# Reading swaps in a minibinder against a Microthrix oxygenase

The starting design is a 90-residue minibinder that lays one strand along a strand of its target, a 2OG-Fe(II) oxygenase from Microthrix, and rests neighbouring side chains against the target's helices.

Target sequence, possibly one domain of the protein: MRDVQVLGIDFSAQPEFLDKIIGTLNAVNDLHFRCDLFGVVDDDPPVLVLYRPGQGHYGWHPDAATTSPLRKLTFTLQLSEADSYEGGDLEVQGFGPTKREAGSMTIFPSFFWHRVTPVTAGERLALVGWMHGPSFR

Starting binder: EESDEDWITLGEAEIEADSDDDEEIVVDAGDDDARRRVLAAMGPPELGRLVYFIFILSSASPSEIESYRMRYRKRGGKWTPSLQYRKKKR

Computed backbone of the complex, before any changes:
Amino acid sequence: MRDVQVLGIDFSAQPEFLDKIIGTLNAVNDLHFRCDLFGVVDDDPPVLVLYRPGQGHYGWHPDAATTSPLRKLTFTLQLSEADSYEGGDLEVQGFGPTKREAGSMTIFPSFFWHRVTPVTAGERLALVGWMHGPSFR
Amino acid sequence: EESDEDWITLGEAEIEADSDDDEEIVVDAGDDDARRRVLAAMGPPELGRLVYFIFILSSASPSEIESYRMRYRKRGGKWTPSLQYRKKKR
């Protein structure tokens, strides 16, 4: 079960911020992952995700599934300061916990299983989004 | 001509202290041979599990960046990627 608060992002209000993120993602893809990518798409925009105590968690799952099969790379940007909350660790299966520092970004193939452990104090705010690409061939 | 001093490292600001590296591979954009060396060095099963971490808090604007590269360092048997960029010369 998951309990989180999700808000959309108005890209027209912050174009330079999104350009920085997308430029970085394209560089990481070109150098490391080498997926074929279209980019971020209008009907699956990045979102802000807020995790609070008592409801802030997300169990093990992949982001690329039957309802979202064309998600290729998942990116998460930490927005809360690392010491402002307890728990709420993003874990990627086989890799373990990821970085907590505000401003850090975790990027992984969208079919990787991952979770966010329960937040037990404070609040975890993150920006989550997906780069899309063509079907498997 | 590029030197290591021109490159700015993302995602490793607090650990840029010098340490002895067992192995290092640098992959410039379009350098398929270097990337192939990374794949060979890491071994096939582990590559599908790599999770990249970058810290972009103070990165330059896209218009100020000339190029990116990836630096892979092996420490204690584990490869860690670092995204690096350099600024356009004025």

The backbones of binder Tyr52, Ile54 and Ile56 hydrogen-bond to target Ile107, Met105 and Gly103, respectively. Nearby, binder Tyr68, Met70, Tyr72 and Leu83 cover a helical patch formed by target Ala27, Val28, Leu31 and His32.

All structures and effects on binding here are a prediction model's plausible guesses, not measurements. Each design is made from the best one so far, called the parent, and compared with it.

## Leucine 50 to phenylalanine, tyrosine 68 to asparagine, tyrosine 72 to alanine

Are these swaps likely to reinforce the interaction with the target? No, they are predicted to undermine it badly.

In the parent, binder Leu50 and Tyr72 lie against target His32, Tyr72 also hydrogen-bonds to it, and binder Tyr68 covers target Ala27. The new design cannot be placed reliably. Removing both tyrosine rings may uncover too much of the helical patch.

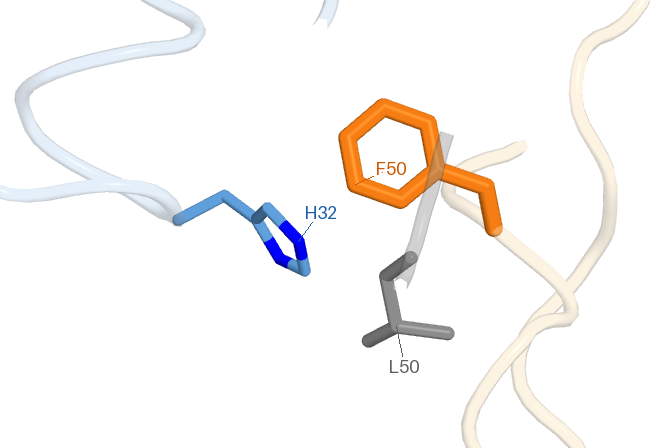
Leucine 50 to phenylalanine is overlaid on the parent's pose, with the old side chain gray, the new one orange and target His32 blue. Each close-up shows one of several predicted models, with close polar atoms joined by dashes; the text counts only contacts that most of the models share.

## Arginine 49 to tyrosine, serine 59 to tyrosine, arginine 69 to tryptophan

Are these three aromatic swaps expected to enhance or reduce affinity? They are expected to reduce it sharply.

Both binder arginines only graze the target, while binder Ser59 hydrogen-bonds through its backbone to target Lys20. No dependable pose emerges, and these light contacts do not explain so large a loss.

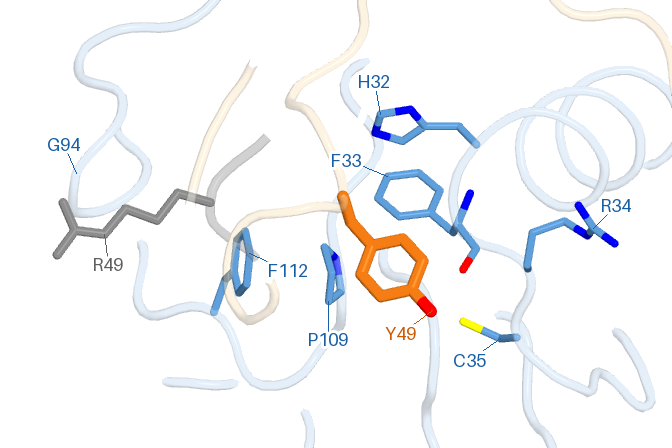
Arginine 49 to tyrosine is overlaid on the parent's pose near target His32, Pro109 and Phe112.

## Aspartate 32 to tryptophan, glycine 48 to tryptophan, arginine 69 to isoleucine

Is binding lower or higher with these hydrophobic replacements? Much lower, by prediction.

Binder Asp32 forms a salt bridge with target Arg34 that tryptophan cannot keep, and binder Gly48 and Arg69 hardly reach the target. The design's placement is uncertain, but losing the charge pair or crowding a glycine site could contribute.

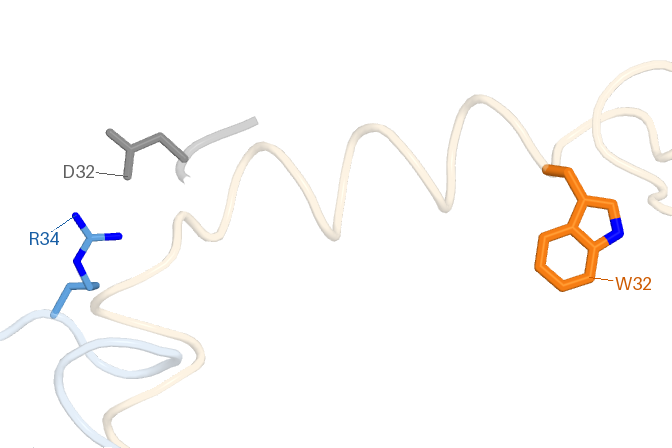
Aspartate 32 to tryptophan is overlaid on the parent's pose beside target Arg34.

## Valine 27 to isoleucine, isoleucine 56 to serine, methionine 70 to arginine

Do these swaps strengthen the binder's hold? No, modelled binding gets far weaker.

Binder Met70 rests on target Val28 and Leu31, binder Val27 brushes that same leucine, and binder Ile56 pairs with target Gly103. With no trustworthy new pose, one inference is that arginine's charge suits the greasy patch poorly.

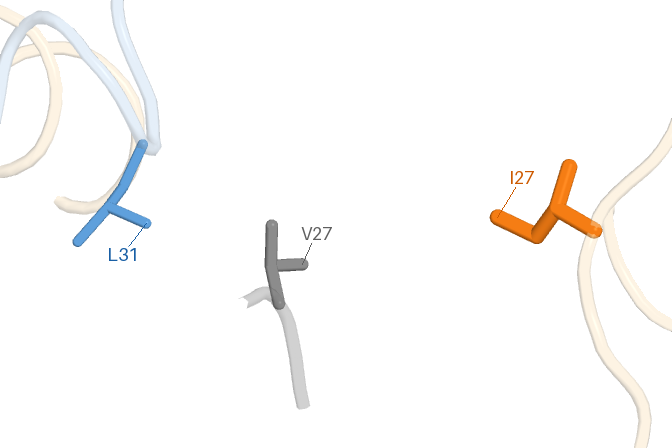
Valine 27 to isoleucine is overlaid on the parent's pose beside target Leu31.

## Alanine 29 to aspartate, tyrosine 52 to leucine, phenylalanine 53 to arginine

Is the interaction likely to be reinforced by this combination? No, it is likely to be severely undermined.

Binder Tyr52 sits against target Val28 and Phe33, and binder Phe53 against target Thr98, Lys99 and Thr106. Both rings go, and the new aspartate might repel target Asp30. These remain possibilities, since the model finds no convincing arrangement.

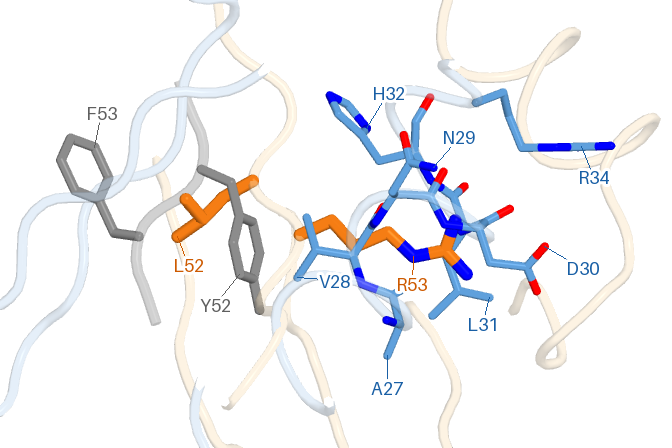
Tyrosine 52 to leucine and phenylalanine 53 to arginine are overlaid on the parent's pose, with target Val28, Leu31 and His32.

## Phenylalanine 55 to leucine, methionine 70 to leucine, lysine 78 to arginine

Should these swaps raise or reduce affinity? A large reduction is expected.

In the parent, binder Phe55 touches target Ser104, binder Met70 covers target Val28 and Leu31, and binder Lys78 skims target Phe95. The swaps preserve hydrophobicity and charge, yet no reliable pose results. Shape may matter, but the contacts leave the cause open.

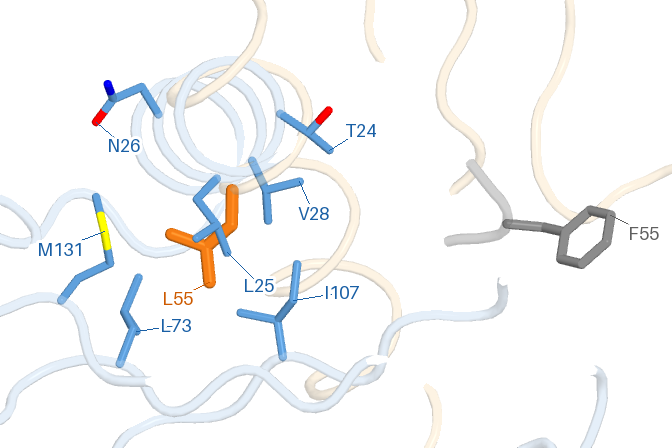
Phenylalanine 55 to leucine is overlaid on the parent's pose, with target Thr24, Val28 and Ile107.

## Valine 51 to alanine, tyrosine 52 to methionine, isoleucine 54 to threonine

Is binding lower or higher after these closely spaced swaps? It is predicted to be higher, and this design becomes the parent.

The strand pairing slips by one residue. Binder Phe53 and Phe55 take over the backbone bonds to target Ile107 and Met105, and both rings now lie against target Val28.

Binder Met52 reaches target Val92, Phe95, Thr98, Thr106 and Phe108, including the spot binder Val51 used to cover, while the smaller Ala51 makes only glancing contacts. Binder position 54 moves from target Thr24 to Lys99, a plausible neighbour for polar threonine. The new register probably matches side chains to their surroundings better, though no single swap can take the credit.

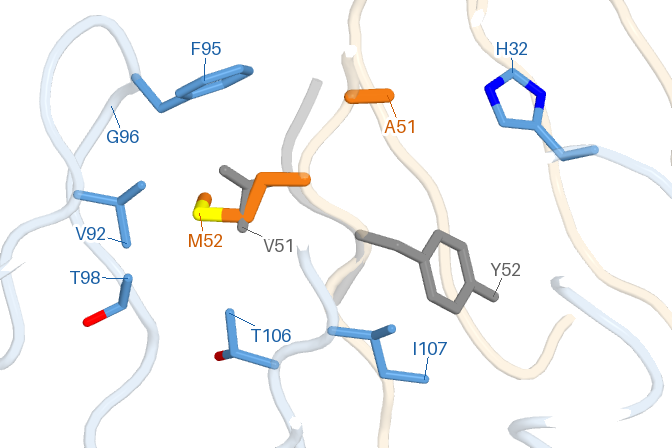
Tyrosine 52 to methionine and valine 51 to alanine appear with target Val92, Phe95, Thr98 and Thr106.

## Phenylalanine 53 to tyrosine, phenylalanine 55 to tyrosine, tyrosine 72 to tryptophan

Does exchanging these rings strengthen the hold on the target? No, computed binding gets much weaker.

The backbone bonds at binder positions 53 and 55 survive. Binder Tyr53 gains a hydrogen bond to target His32 but leaves Val28, and binder Tyr55 loses target Thr24 and Ile107. Binder Trp72 gives up the hydrogen bonds to target Leu31 and His32. The added hydroxyls may also be costly to bury.

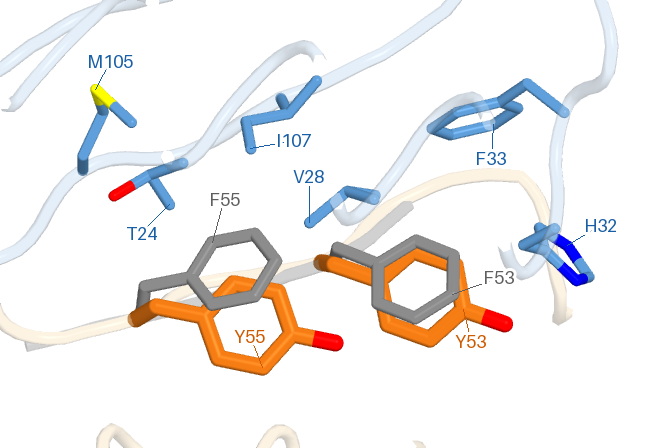
Phenylalanines 53 and 55, each changed to tyrosine, appear with target Thr24, Val28, His32 and Ile107.

## Phenylalanine 53 to arginine, proline 62 to aspartate, tyrosine 68 to arginine

Are these charged replacements likely to reinforce the interaction? No, they are likely to undermine it greatly.

The design has no dependable placement. Arginines replace rings that cover target Ala27, Val28, His32 and Phe33, a mostly nonpolar surface. Binder Pro62 lies against target Asp19 and Lys20, where an aspartate could meet repulsion as well as attraction.

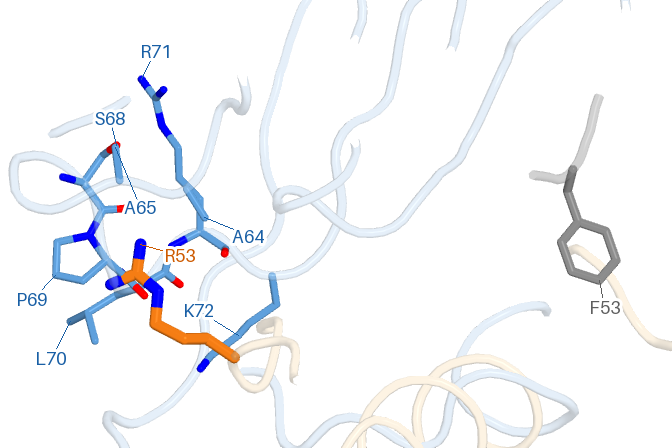
Phenylalanine 53 to arginine is overlaid on the parent's pose, with target Pro69, Leu70 and Arg71.

## Threonine 54 to isoleucine, isoleucine 56 to serine, serine 59 to tyrosine

Is this set expected to enhance or reduce affinity? It is expected to reduce it greatly.

The binder shifts. Its position 54 leaves target Lys99 for Val92, Phe95, Phe108 and Phe112, while binder Met52 loses target Thr98, Thr106 and Phe108. Binder Ser56 now hydrogen-bonds to target Lys99 and Thr106, and binder Tyr59 meets target Gly103. Isoleucine may draw the strand into a poorer alignment in this sequence.

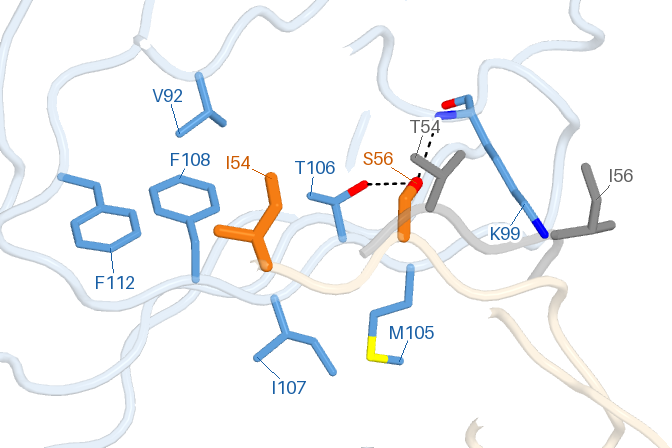
Threonine 54 to isoleucine and isoleucine 56 to serine appear with target Val92, Lys99 and Thr106, the parent overlaid on the new pose.

## Leucine 50 to lysine, alanine 51 to valine, methionine 52 to leucine

Is binding lower or higher after these loop swaps? Lower, the model predicts.

Binder Leu50 rests on target Phe111 and Phe112, whereas lysine scarcely touches the surface. Binder Leu52 keeps target Val92, Phe95 and Thr106 but misses Thr98 and Phe108. Binder Val51 gains packing against target His32, apparently too little to compensate.

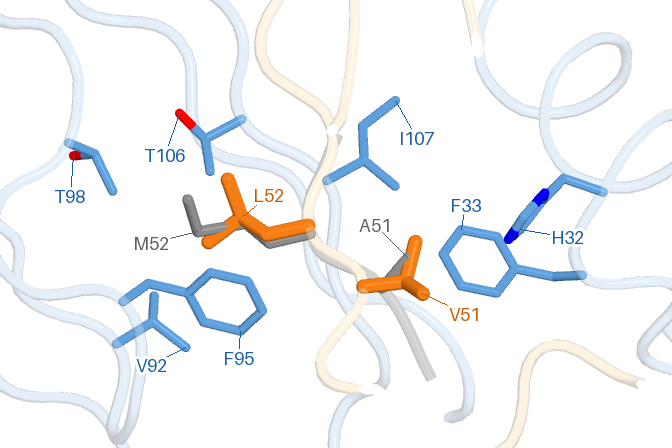
Methionine 52 to leucine and alanine 51 to valine appear with target His32, Val92, Phe95 and Thr98.

## Methionine 52 to glutamate, phenylalanine 53 to tyrosine, leucine 57 to arginine

Do these more polar side chains tighten the binder's grip? No, predicted binding is far weaker.

In the parent, binder Met52 covers target Val92 and Phe95, binder Phe53 covers target Val28 and Phe33, and binder Leu57 meets target Lys20 and Ile21. The new pose is unresolved, but glutamate on a hydrophobic patch and arginine beside a lysine are both plausible penalties.

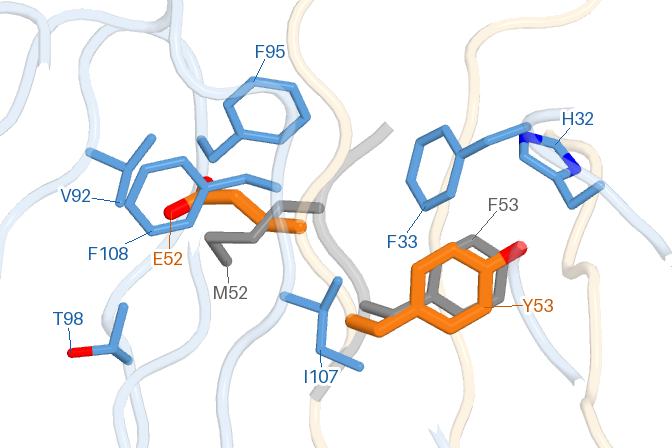
Methionine 52 to glutamate and phenylalanine 53 to tyrosine are overlaid on the parent's pose near target Phe33, Val92 and Phe95.

## Phenylalanine 55 to valine, leucine 57 to glutamate, alanine 60 to glutamate

Is the interaction likely to be reinforced by a valine and two glutamates? No, it is likely left about as it is, and the parent stays.

Binder Val55 keeps target Thr24 but loses Val28 and Ile107, and binder Glu57 loses the leucine's packing. Both retain their backbone bonds. Binder position 60 still only grazes target Lys20, although negative charge near that lysine might offset the lost packing.

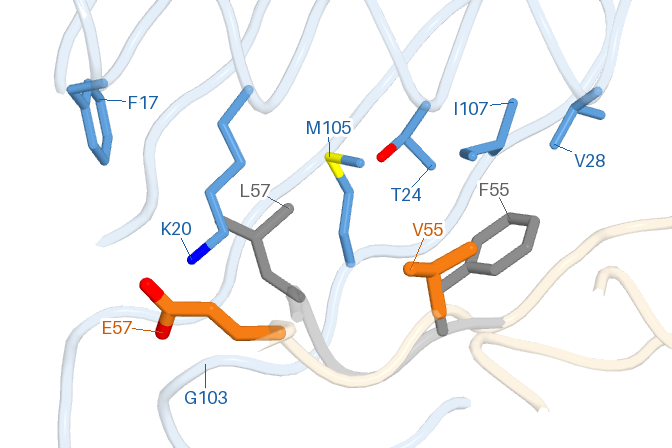
Phenylalanine 55 to valine and leucine 57 to glutamate appear with target Lys20, Thr24, Gly103 and Met105.

## Phenylalanine 53 to proline, tyrosine 72 to valine, leucine 83 to isoleucine

Are these swaps expected to enhance or reduce affinity? A steep reduction is expected.

Proline lacks an amide hydrogen, so it probably disturbs the pairing of binder position 53 with target Ile107. Valine cannot reproduce binder Tyr72's hydrogen bonds, and isoleucine reshapes the side chain covering target Ala27 and Val28. No reliable pose is available to check these ideas.

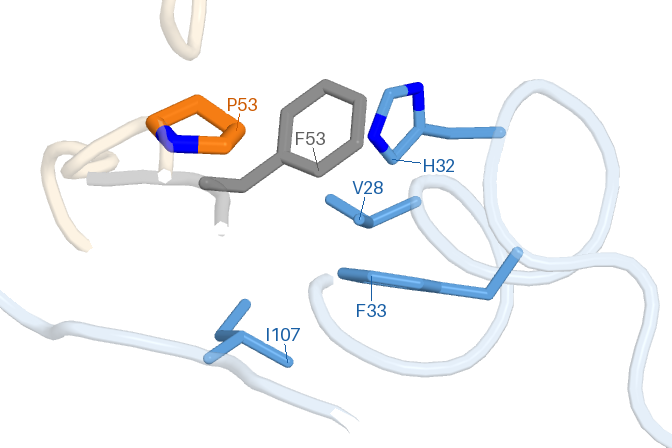
Phenylalanine 53 to proline appears with target Val28, His32, Phe33 and Ile107.

## Leucine 10 to glutamine, isoleucine 56 to arginine, proline 81 to alanine

Is binding lower or higher after these swaps? It is predicted to be much higher, and this design becomes the parent.

Binder Leu10 has no steady contact, but glutamine reaches target Thr24 and hydrogen-bonds to it. Where binder Ile56 merely leans on target Ser104, arginine hydrogen-bonds to that serine and to the backbone of target Ala102. Binder Ala81 makes no lasting contact.

Elsewhere, binder Ala51 and Leu57 gain target Pro109 and Phe17, respectively, while binder Met52 loses target Phe108. Giving the target's polar groups partners plausibly explains the gain, though the swaps act together.

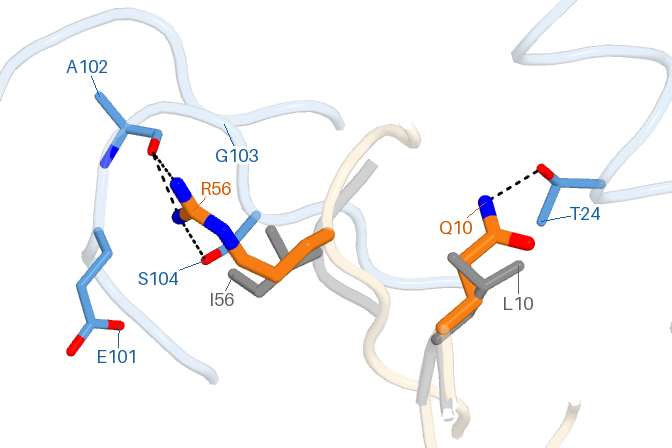
Isoleucine 56 to arginine and leucine 10 to glutamine appear with target Thr24, Ala102 and Ser104.

## Aspartate 32 to tryptophan, leucine 47 to asparagine, phenylalanine 55 to threonine

Does this combination strengthen the binder's hold? No, modelled binding gets far weaker.

Binder Thr55 keeps its backbone bond but loses packing against target Thr24, Val28 and Ile107, and binder Leu83 lets go of target Ala27 and Val28. Binder position 47 loses a faint touch on target His32. Binder Trp32 gains contact with target Arg34, which seemingly cannot repay these losses.

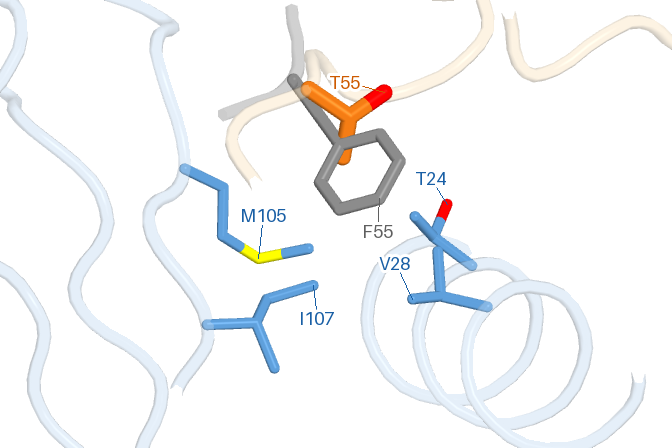
Phenylalanine 55 to threonine appears with target Thr24, Val28, Met105 and Ile107.

## What this target wants from a binder

The best design carries valine 51 to alanine, tyrosine 52 to methionine and isoleucine 54 to threonine, plus leucine 10 to glutamine, isoleucine 56 to arginine and proline 81 to alanine. It is predicted to bind far better than the start, with a confidently modelled interface.

Final binder: EESDEDWITQGEAEIEADSDDDEEIVVDAGDDDARRRVLAAMGPPELGRLAMFTFRLSSASPSEIESYRMRYRKRGGKWTASLQYRKKKR

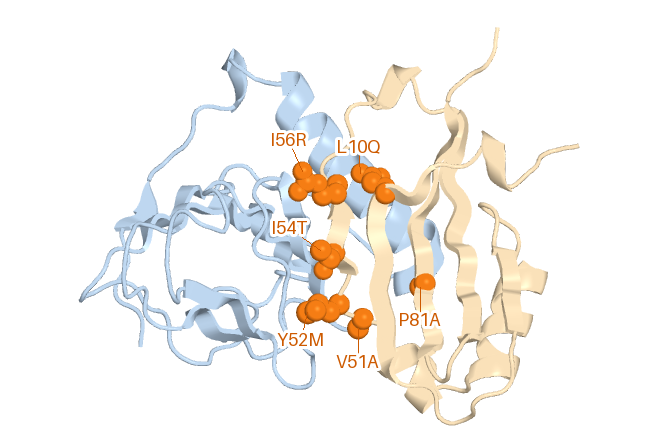
The final complex shows the target in pale blue, the binder in pale orange and the changed side chains as orange spheres.

The predictions favor a binder whose residues 53, 55 and 57 pair through the backbone with target Ile107, Met105 and Gly103. Facing the target's helices, they favor phenylalanine at binder position 53 and a nonpolar side chain at 55, where valine is tolerated in one combination. Flexible binder Met52, beside Leu50 and a small Ala51, suits the patch around target Val92 and Phe95.

Polar side chains are favored where the target is polar: binder Thr54 by target Lys99, binder Arg56 by target Ser104, and binder Gln10 by target Thr24. Binder Tyr68, Met70, Tyr72 and Leu83 cover the helical patch, with Tyr72 hydrogen-bonding to target His32.

The predictions disfavor designs that put charges or hydroxyls on the hydrophobic patches, place proline in the pairing strand, or strip away the covering tyrosines. Because the swaps all come in groups, each preference at a single position remains an inference.